# Fitting a minibinder to an XAC0095 family protein

The binder covers a largely helical surface of the XAC0095 family protein from Dyella flava, where nonpolar side chains lie among acidic and polar ones, next to a loop. The binder has 92 residues and meets this surface mainly with its first two helices.

Target sequence, possibly one domain of the protein: MNQAKRAGLPGPGYLLTREGRRQLEMLRDQFYLMAEIAFVTTQSENDEPLQITRSLLGMCYENHARQLHEILDAIKPT

Starting binder: DAEGELQKLLLKAAKVVRKSKDSAIKRQYIELAEVFLKAQAARSSSEAIRKFKEVKEEAEKLRKLAPDDPELQELLDRAEELADEAIEEKEQ

Predicted starting complex, target first:
Amino acid sequence: MNQAKRAGLPGPGYLLTREGRRQLEMLRDQFYLMAEIAFVTTQSENDEPLQITRSLLGMCYENHARQLHEILDAIKPT
Amino acid sequence: DAEGELQKLLLKAAKVVRKSKDSAIKRQYIELAEVFLKAQAARSSSEAIRKFKEVKEEAEKLRKLAPDDPELQELLDRAEELADEAIEEKEQ
């Protein structure tokens, strides 16, 4: 009983739940999607530039940070 | 879930679109991807539903621009189905 009552002391690592892992994989894929969008915009054979807006980039980075925050909040010490 | 599967399909579609010499296809893919990113960033279920409906519309437009690309046709048919599923998930 006595050693279990030291709850709150950090263990040697952290646990990521299956749902946390799924959320992290989705976040990784969002970064890949943004990279692929950028690669699609790199060149047009018709000389017209292909672009994404700065407000879209800002919104995406904010959303990524929010998702990462939720994942970090779900991580539990061992 | 349907949103995550849709994201993976859009990643595959991007690789196909990158090889296209048709700037109209590339421009339409960007419109589709932007609306999907907006759907993912939505702060409410009603906003997400509106954006996934737009994803379906933009996917249909892209599918019509590439009638001779069976790989892109299959990916976009599935993307339209997944957009419908994502809407149903948000309506629950």
């Amino acid at each position: 009983m006595n050693q279990a009552k030291r709850a709150g002391l950090p263990g040697p690592g952290y646990l990521l739940t299956r749902e946390g892992r799924r959320q992290l994989e989705m976040l990784r894929d969002q970064f890949y999607l943004m990279a692929e969008i950028a690669f699609v915009t790199t060149q047009s054979e018709n000389d017209e530039p292909l672009q994404i807006t700065r407000s879209l980039l800002g919104m995406c980075y904010e959303n990524h940070a929010r998702q990462l925050h939720e994942i970090l909040d779900a991580i539990k010490p061992t | 879930d349907a949103e995550g599967e849709l994201q993976k399909l859009l990643l595959k579609a991007a690789k196909v679109v990158r090889k296209s010499k048709d700037s109209a296809i590339k421009r339409q893919y960007i419109e589709l991807a932007e609306v999907f990113l907006k759907a993912q960033a939505a702060r409410s279920s009603s906003e997400a539903i509106r954006k996934f409906k737009e994803v379906k519309e933009e996917a249909e437009k892209l599918r019509k621009l590439a009638p001779d690309d069976p790989e892109l046709q299959e990916l976009l048919d599935r993307a339209e189905e997944l957009a419908d599923e994502a809407i149903e998930e948000k309506e629950q």

All structures and outcomes here are model predictions, untested by experiment. Changes are always to the binder, and each round starts from, and is compared with, the best design so far.

## The central helical surface

Round 1. Binder Y29, in helix 2, rests on target V40, while binder R43, in a loop, forms a salt bridge with target E62 and lies against the like-charged R66. What is the verdict on Y29W/R43Y?

Result: Neutral, with predicted binding about the same, so the pair is dropped. The tryptophan spreads over target L33, E36, I37 and V40, while the tyrosine only grazes E62 and R66. Wider coverage may offset the lost salt bridge.

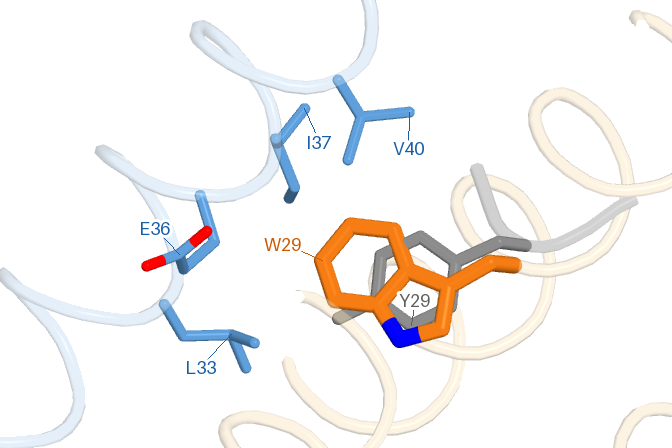
Y29W beside target L33, E36, I37 and V40, with the old side chain gray, the new one orange and target residues blue. These views use one predicted model apiece and draw its polar contacts as dashes; the description keeps to bonds found in a majority of the models.

Round 2. Binder L10, in helix 1, hardly reaches target L33, and binder E34, in helix 2, leans on target L56. What does L10F/E34D mean for binding?

Result: Predicted binding is essentially unaltered, and neither change is kept. Phenylalanine remains at the fringe of target L33 and aspartate still meets L56, so the interface seems to gain nothing new.

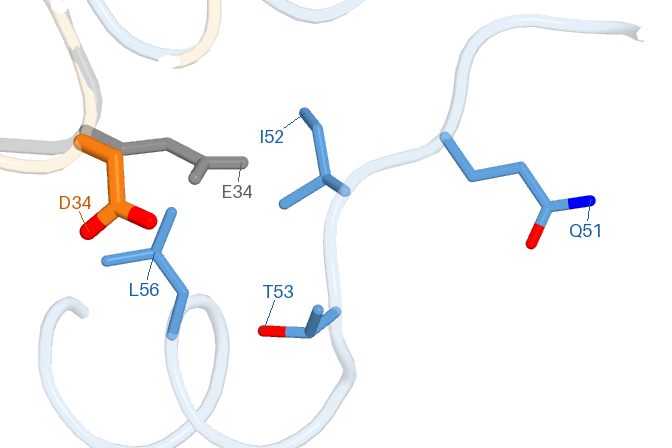
E34D near target Q51, I52, T53 and L56.

Round 3. Binder Q7, in helix 1, hydrogen-bonds to the backbone of target M26 and touches D29 and Q30. Does Q7L retain, exceed or fall short of the binding of the best design so far?

Result: It exceeds it in the prediction and is carried forward. Leucine gives up the hydrogen bond but adds target L33 to its contacts. Binder L10 also settles against L33, and binder Q40 hydrogen-bonds to target Q30. Covering a nonpolar side chain plausibly repays the lost bond in this setting.

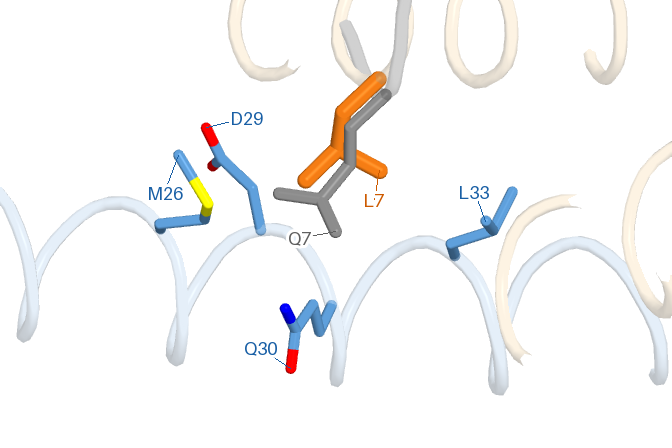
Q7L among target M26, D29, Q30 and L33.

## The target loop and the acidic edge

Round 4. In helix 2, binder S23 has no steady partner, and binder K38 lies across target L56 and M59. What is the net effect of S23Y/K38H?

Result: A net gain in predicted binding, and both changes stay. Tyrosine reaches L50 in the target loop, as binder K26 now does too, while histidine touches only target M59. The ring may span a gap that serine cannot, though the two changes share the credit.

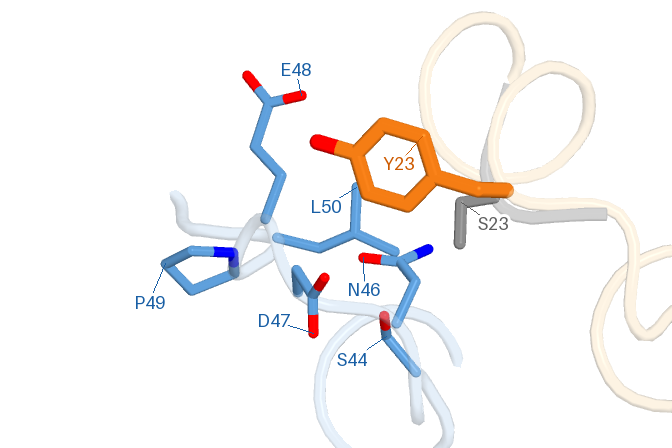
S23Y beside target S44 and N46 through L50.

Round 5. Binder L11, in helix 1, sits against target D29, Y32 and L33, and binder A41, in helix 2, against target M59 and N63. Any penalty or bonus from L11R/A41V?

Result: A predicted bonus, and both are adopted. Arginine keeps target Y32 and L33 and forms a salt bridge with D29, while valine adds C60. Binder E34 now touches target I52 and hydrogen-bonds to the backbone and side chain of T53. Arginine's long stem and charged tip seem suited to a nonpolar patch bordered by an acid, but valine's extra bulk may matter as much.

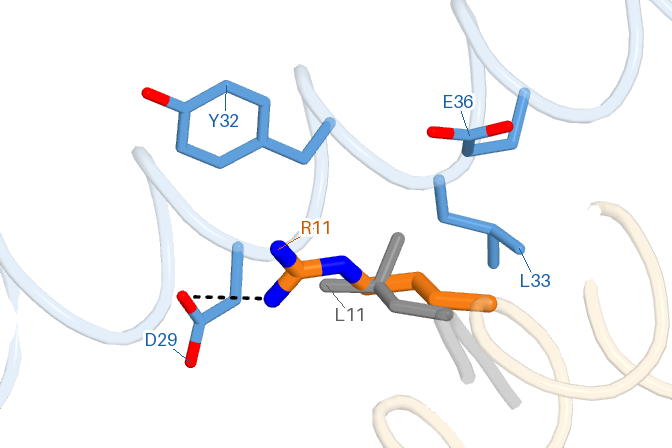
L11R with target D29, Y32, L33 and E36.

Round 6. In helix 2, binder K26 contacts target V40 and L50, and binder R27 also rests on L50. What is the verdict on K26Y/R27T?

Result: Strongly unfavourable, with far weaker predicted binding, so the pair is discarded. Tyrosine meets target V40 and S44, threonine finds no steady partner, and binder E34 loses its hydrogen bonds to target T53. Withdrawing both long side chains from target L50 may loosen the hold on the loop.

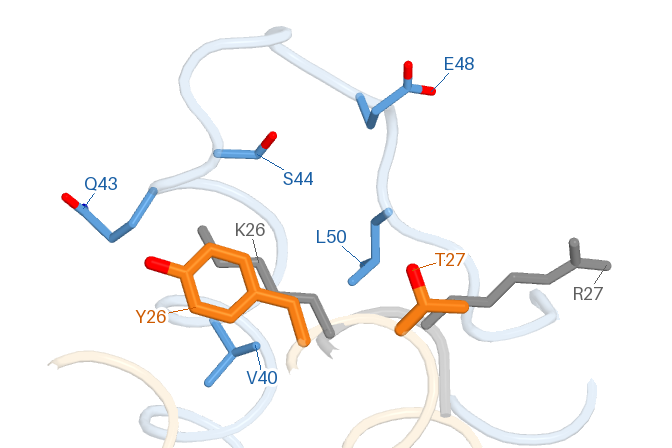
K26Y/R27T facing target V40, Q43, S44, E48 and L50.

Round 7. Binder K15, in helix 1, lies against target E36 and forms a salt bridge with it. What is the binding consequence of K15R?

Result: Binding is about unaltered in the model, and lysine stays. Arginine preserves the salt bridge, suggesting that either positive side chain serves here.

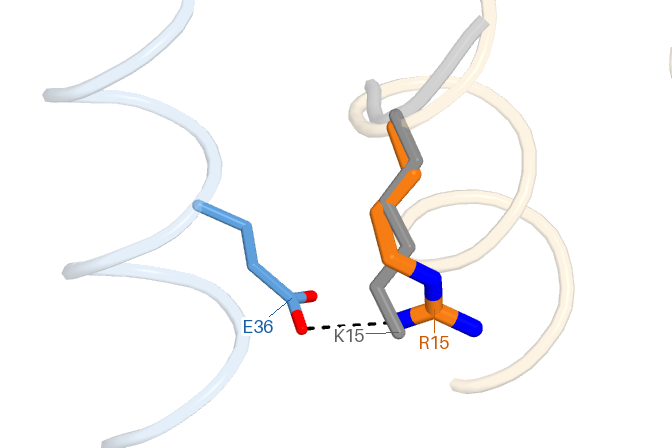
K15R opposite target E36.

## The nonpolar patch beside the loop

Round 8. Binder L37, in helix 2, nestles among target M34, L56 and C60. Does L37A retain, exceed or fall short of the binding of the best design so far?

Result: It is predicted to fall far short, and leucine stays. Alanine reaches only target L56, and binder E34 loses its hydrogen bond to the side chain of target T53. A methyl group probably leaves empty the nonpolar space that leucine fills.

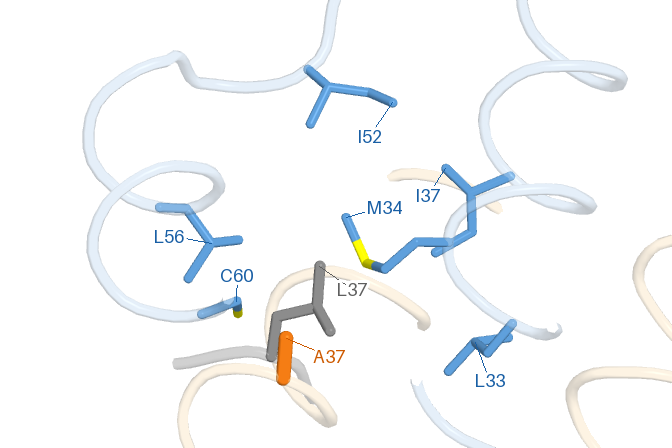
L37A amid target L33, M34, I37, I52, L56 and C60.

Round 9. Binder E34 touches target I52 and L56 and hydrogen-bonds to T53, a helical turn from where binder L37 meets target M34, L56 and C60. What is the net effect of E34H/L37I?

Result: A large net loss in predicted binding, so neither is kept. Histidine holds the backbone of target T53 but not its side chain. Isoleucine keeps leucine's partners, while binder V41 slips off target C60. The lost hydrogen bond or isoleucine's different branching could be responsible, though such modest contact changes hardly explain the size of the loss.

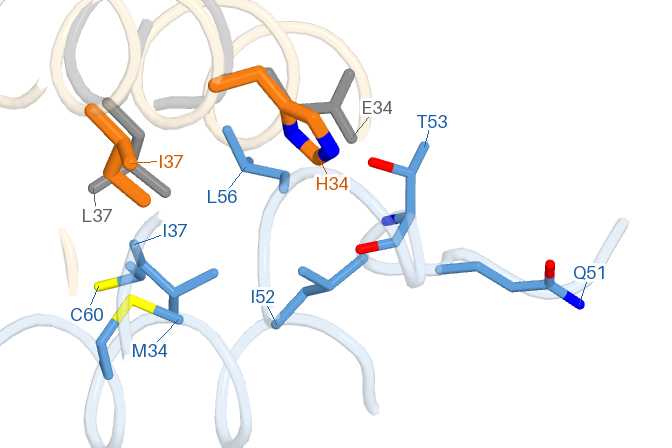
E34H/L37I with target M34, I52, T53, L56 and C60.

## The rims of the interface

Round 10. Binder L7 touches target D29, Q30 and L33, while its neighbour K8 only brushes D29. Any penalty or bonus from L7Q/K8E?

Result: Neither is predicted, and the design stays as it is. Glutamine contacts target Q30 and L33, glutamate has no steady partner, and binder K15 loses its salt bridge. Glutamine now reaches L33, unlike in the starting design, so leucine's earlier advantage may depend on its surroundings.

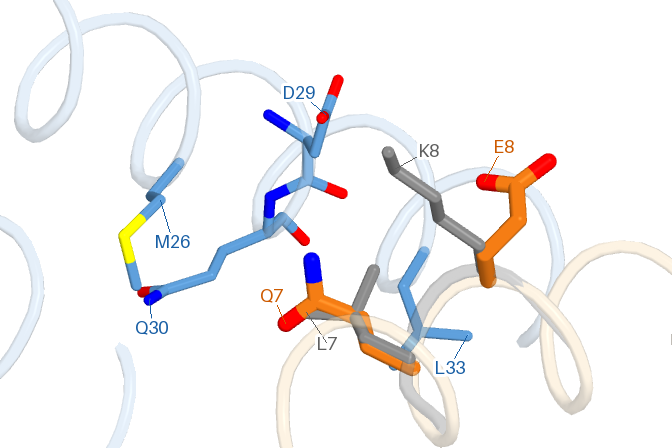
L7Q/K8E near target M26, D29, Q30 and L33.

Round 11. Binder L7 lies on target D29, Q30 and L33. Binder Y23 by now rests on target E48 and L50 and hydrogen-bonds to the E48 backbone. What is the verdict on L7Y/Y23L?

Result: Unfavourable, with weaker predicted binding, and both are dropped. The new leucine keeps the loop contacts, but its side chain cannot hydrogen-bond. The new tyrosine touches target Q30 and L33, and binder R11 and K15 lose their salt bridges. Polar losses at either rim could account for the decline.

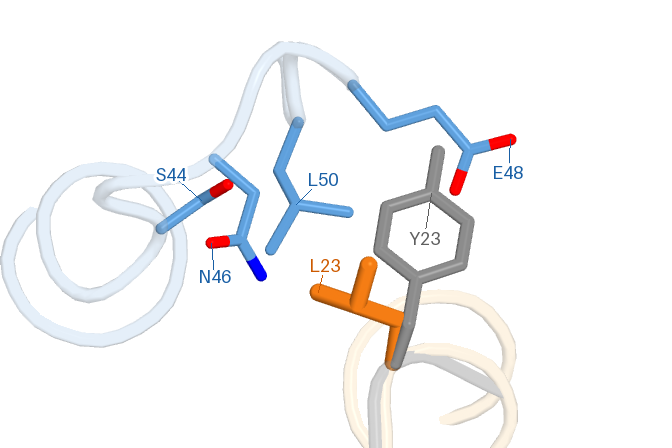
Y23L beside target S44, N46, E48 and L50.

## The middle of helix 2

Round 12. Binder L37 occupies the space between target M34, L56 and C60. What does L37F mean for binding?

Result: Greatly reduced binding is predicted, so leucine remains. Phenylalanine adds target L33 and I37, but binder R27 leaves target L50, and binder E34 loses target I52 and the T53 backbone. The ring probably crowds the site and displaces its neighbours from the loop. Touching more residues need not mean a better fit.

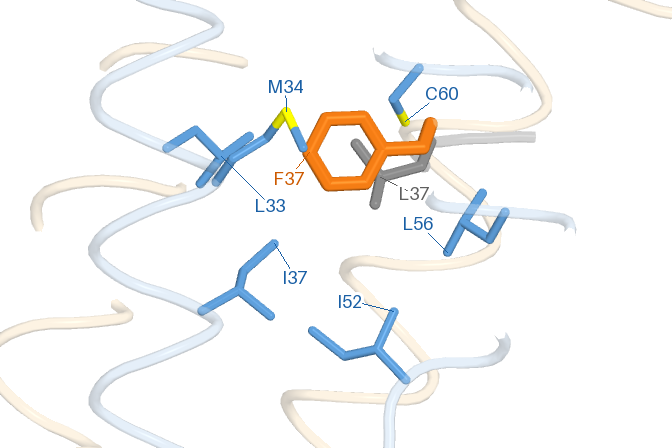
L37F amid target L33, M34, I37, I52, L56 and C60.

Round 13. Binder R27 leans on target L50, and binder I30 on target V40 and T41. Does R27A/I30Y retain, exceed or fall short of the binding of the best design so far?

Result: It falls far short in the prediction and is set aside. Alanine merely skims target T42, while tyrosine shifts to I37 and L50 and hydrogen-bonds to the Q51 backbone. Binder Y23 loses target L50 and its bond to E48, suggesting that the new contacts come at the expense of the existing fit.

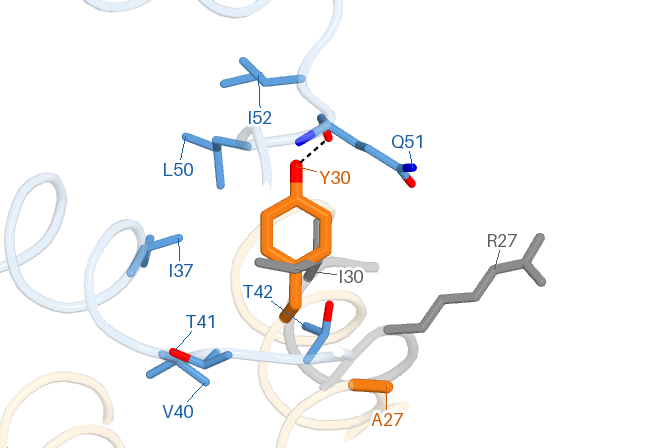
R27A/I30Y with target I37, V40, T41, T42, L50 and Q51.

## Flanking positions on both helices

Round 14. Binder K8 and L10 make only glancing contact with target D29 and L33, respectively. What is the net effect of K8R/L10G?

Result: No clear net effect is predicted, and neither is adopted. Arginine forms a salt bridge with target D29, and glycine stays marginal to L33. The bridge may add little because binder R11 already pairs with that acid, or glycine's poor helix-forming tendency may cancel a gain.

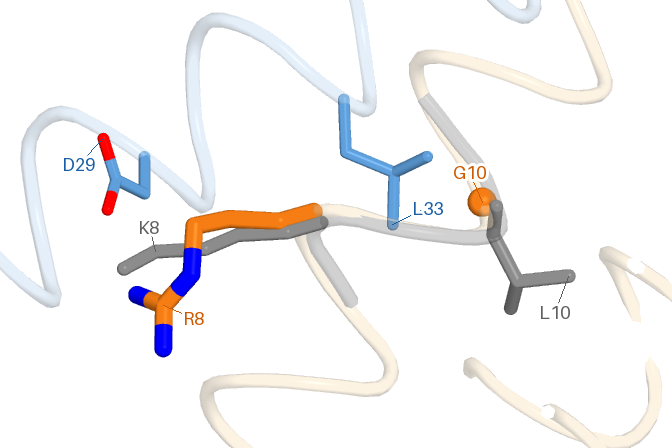
K8R/L10G near target D29 and L33.

Round 15. Binder Y23 contacts target E48 and L50, with its hydrogen bond to the E48 backbone, and binder H38 now rests on target L56. Any penalty or bonus from Y23M/H38S?

Result: A predicted penalty, so both are discarded. Methionine keeps only target L50, and serine scarcely reaches L56. As in round 11, losing tyrosine's hydrogen bond accompanies a decline, although neither round isolates it.

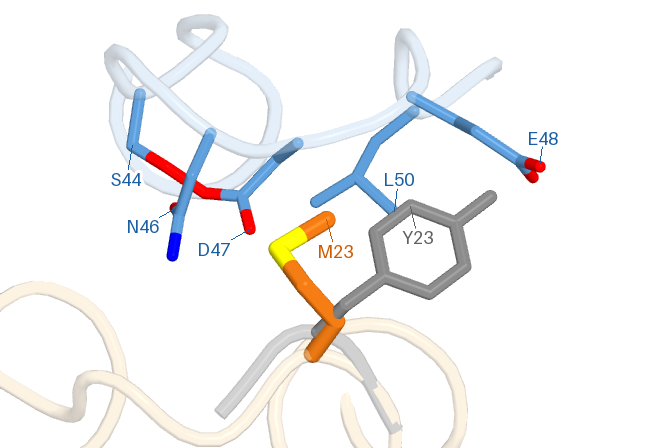
Y23M beside target S44, N46, D47, E48 and L50.

## Along the target helix from D29 to V40

Round 16. Binder V17, in helix 1, touches target V40, and binder K26 touches both V40 and L50. What is the verdict on V17F/K26Y?

Result: Strongly unfavourable for predicted binding, and the pair is dropped. Phenylalanine makes no lasting contact. Tyrosine stays on target V40 and hydrogen-bonds to E36, which loses its salt bridge with binder K15. The rings may be too bulky here. K26Y also features in the large loss of round 6, but is never tried alone.

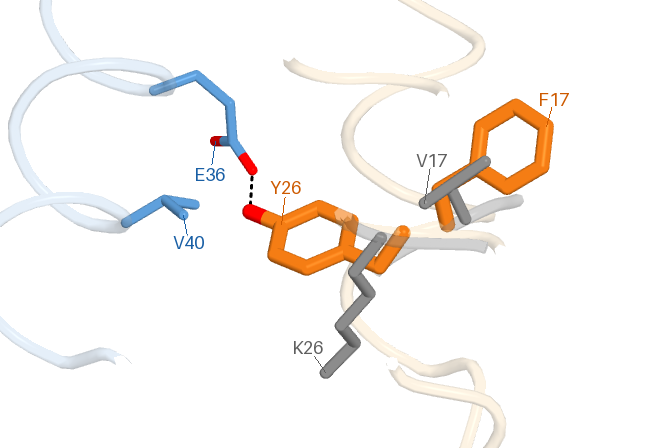
V17F/K26Y near target E36 and V40, with the old binder laid onto the new pose.

Round 17. Binder R11 pairs with target D29 and lies along Y32 and L33, while binder Y29 rests on target V40. What is the binding consequence of R11A/Y29R?

Result: Predicted binding is greatly reduced, and neither change is kept. The model cannot place this binder reliably, so there are no contacts to explain the loss. Removing a salt bridge and putting a charge beside a nonpolar surface are both possible causes.

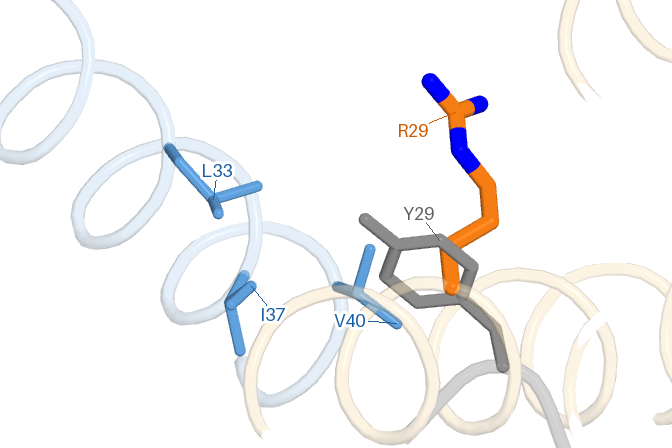
Y29R near target L33, I37 and V40, with the variant laid onto the earlier design's pose.

## The whole interface

The best design overall comes from round 5 and carries Q7L/L11R/S23Y/K38H/A41V. It is predicted to bind far better than the starting binder, with a confidently modelled interface.

Final binder: DAEGELLKLLRKAAKVVRKSKDYAIKRQYIELAEVFLHAQVARSSSEAIRKFKEVKEEAEKLRKLAPDDPELQELLDRAEELADEAIEEKEQ

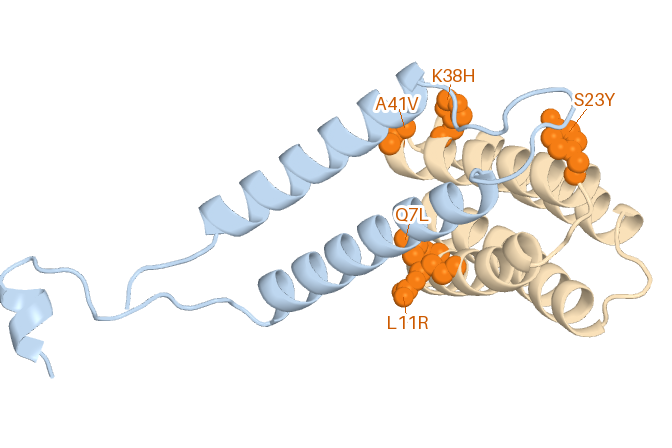
The final complex, with the target pale blue, the binder pale orange and side chains that differ from the start as orange spheres.

On helix 1, the predictions favour long, positive side chains facing the target's acids: binder R11 at target D29, and binder K15 and R18 at target E36, with arginine also acceptable at position 15. Leucine at binder position 7 covers target L33, though glutamine does about as well in a later, paired change.

On helix 2, they favour closely sized nonpolar side chains: binder I30 against target V40 and T41, binder V41 against target M59, C60 and N63, and, most clearly, binder L37 among target M34, L56 and C60. The target loop is held by the long side chains of binder K26 and R27 and by hydrogen bonds from binder Y23 and E34, although that evidence comes from paired changes.

The predictions argue against shrinking binder L37 to alanine or enlarging it to phenylalanine. They also disfavour the combinations that put aromatic rings at binder positions 17, 26 or 30, strip the hydrogen bonds to the loop, or remove R11 while placing a charge at position 29.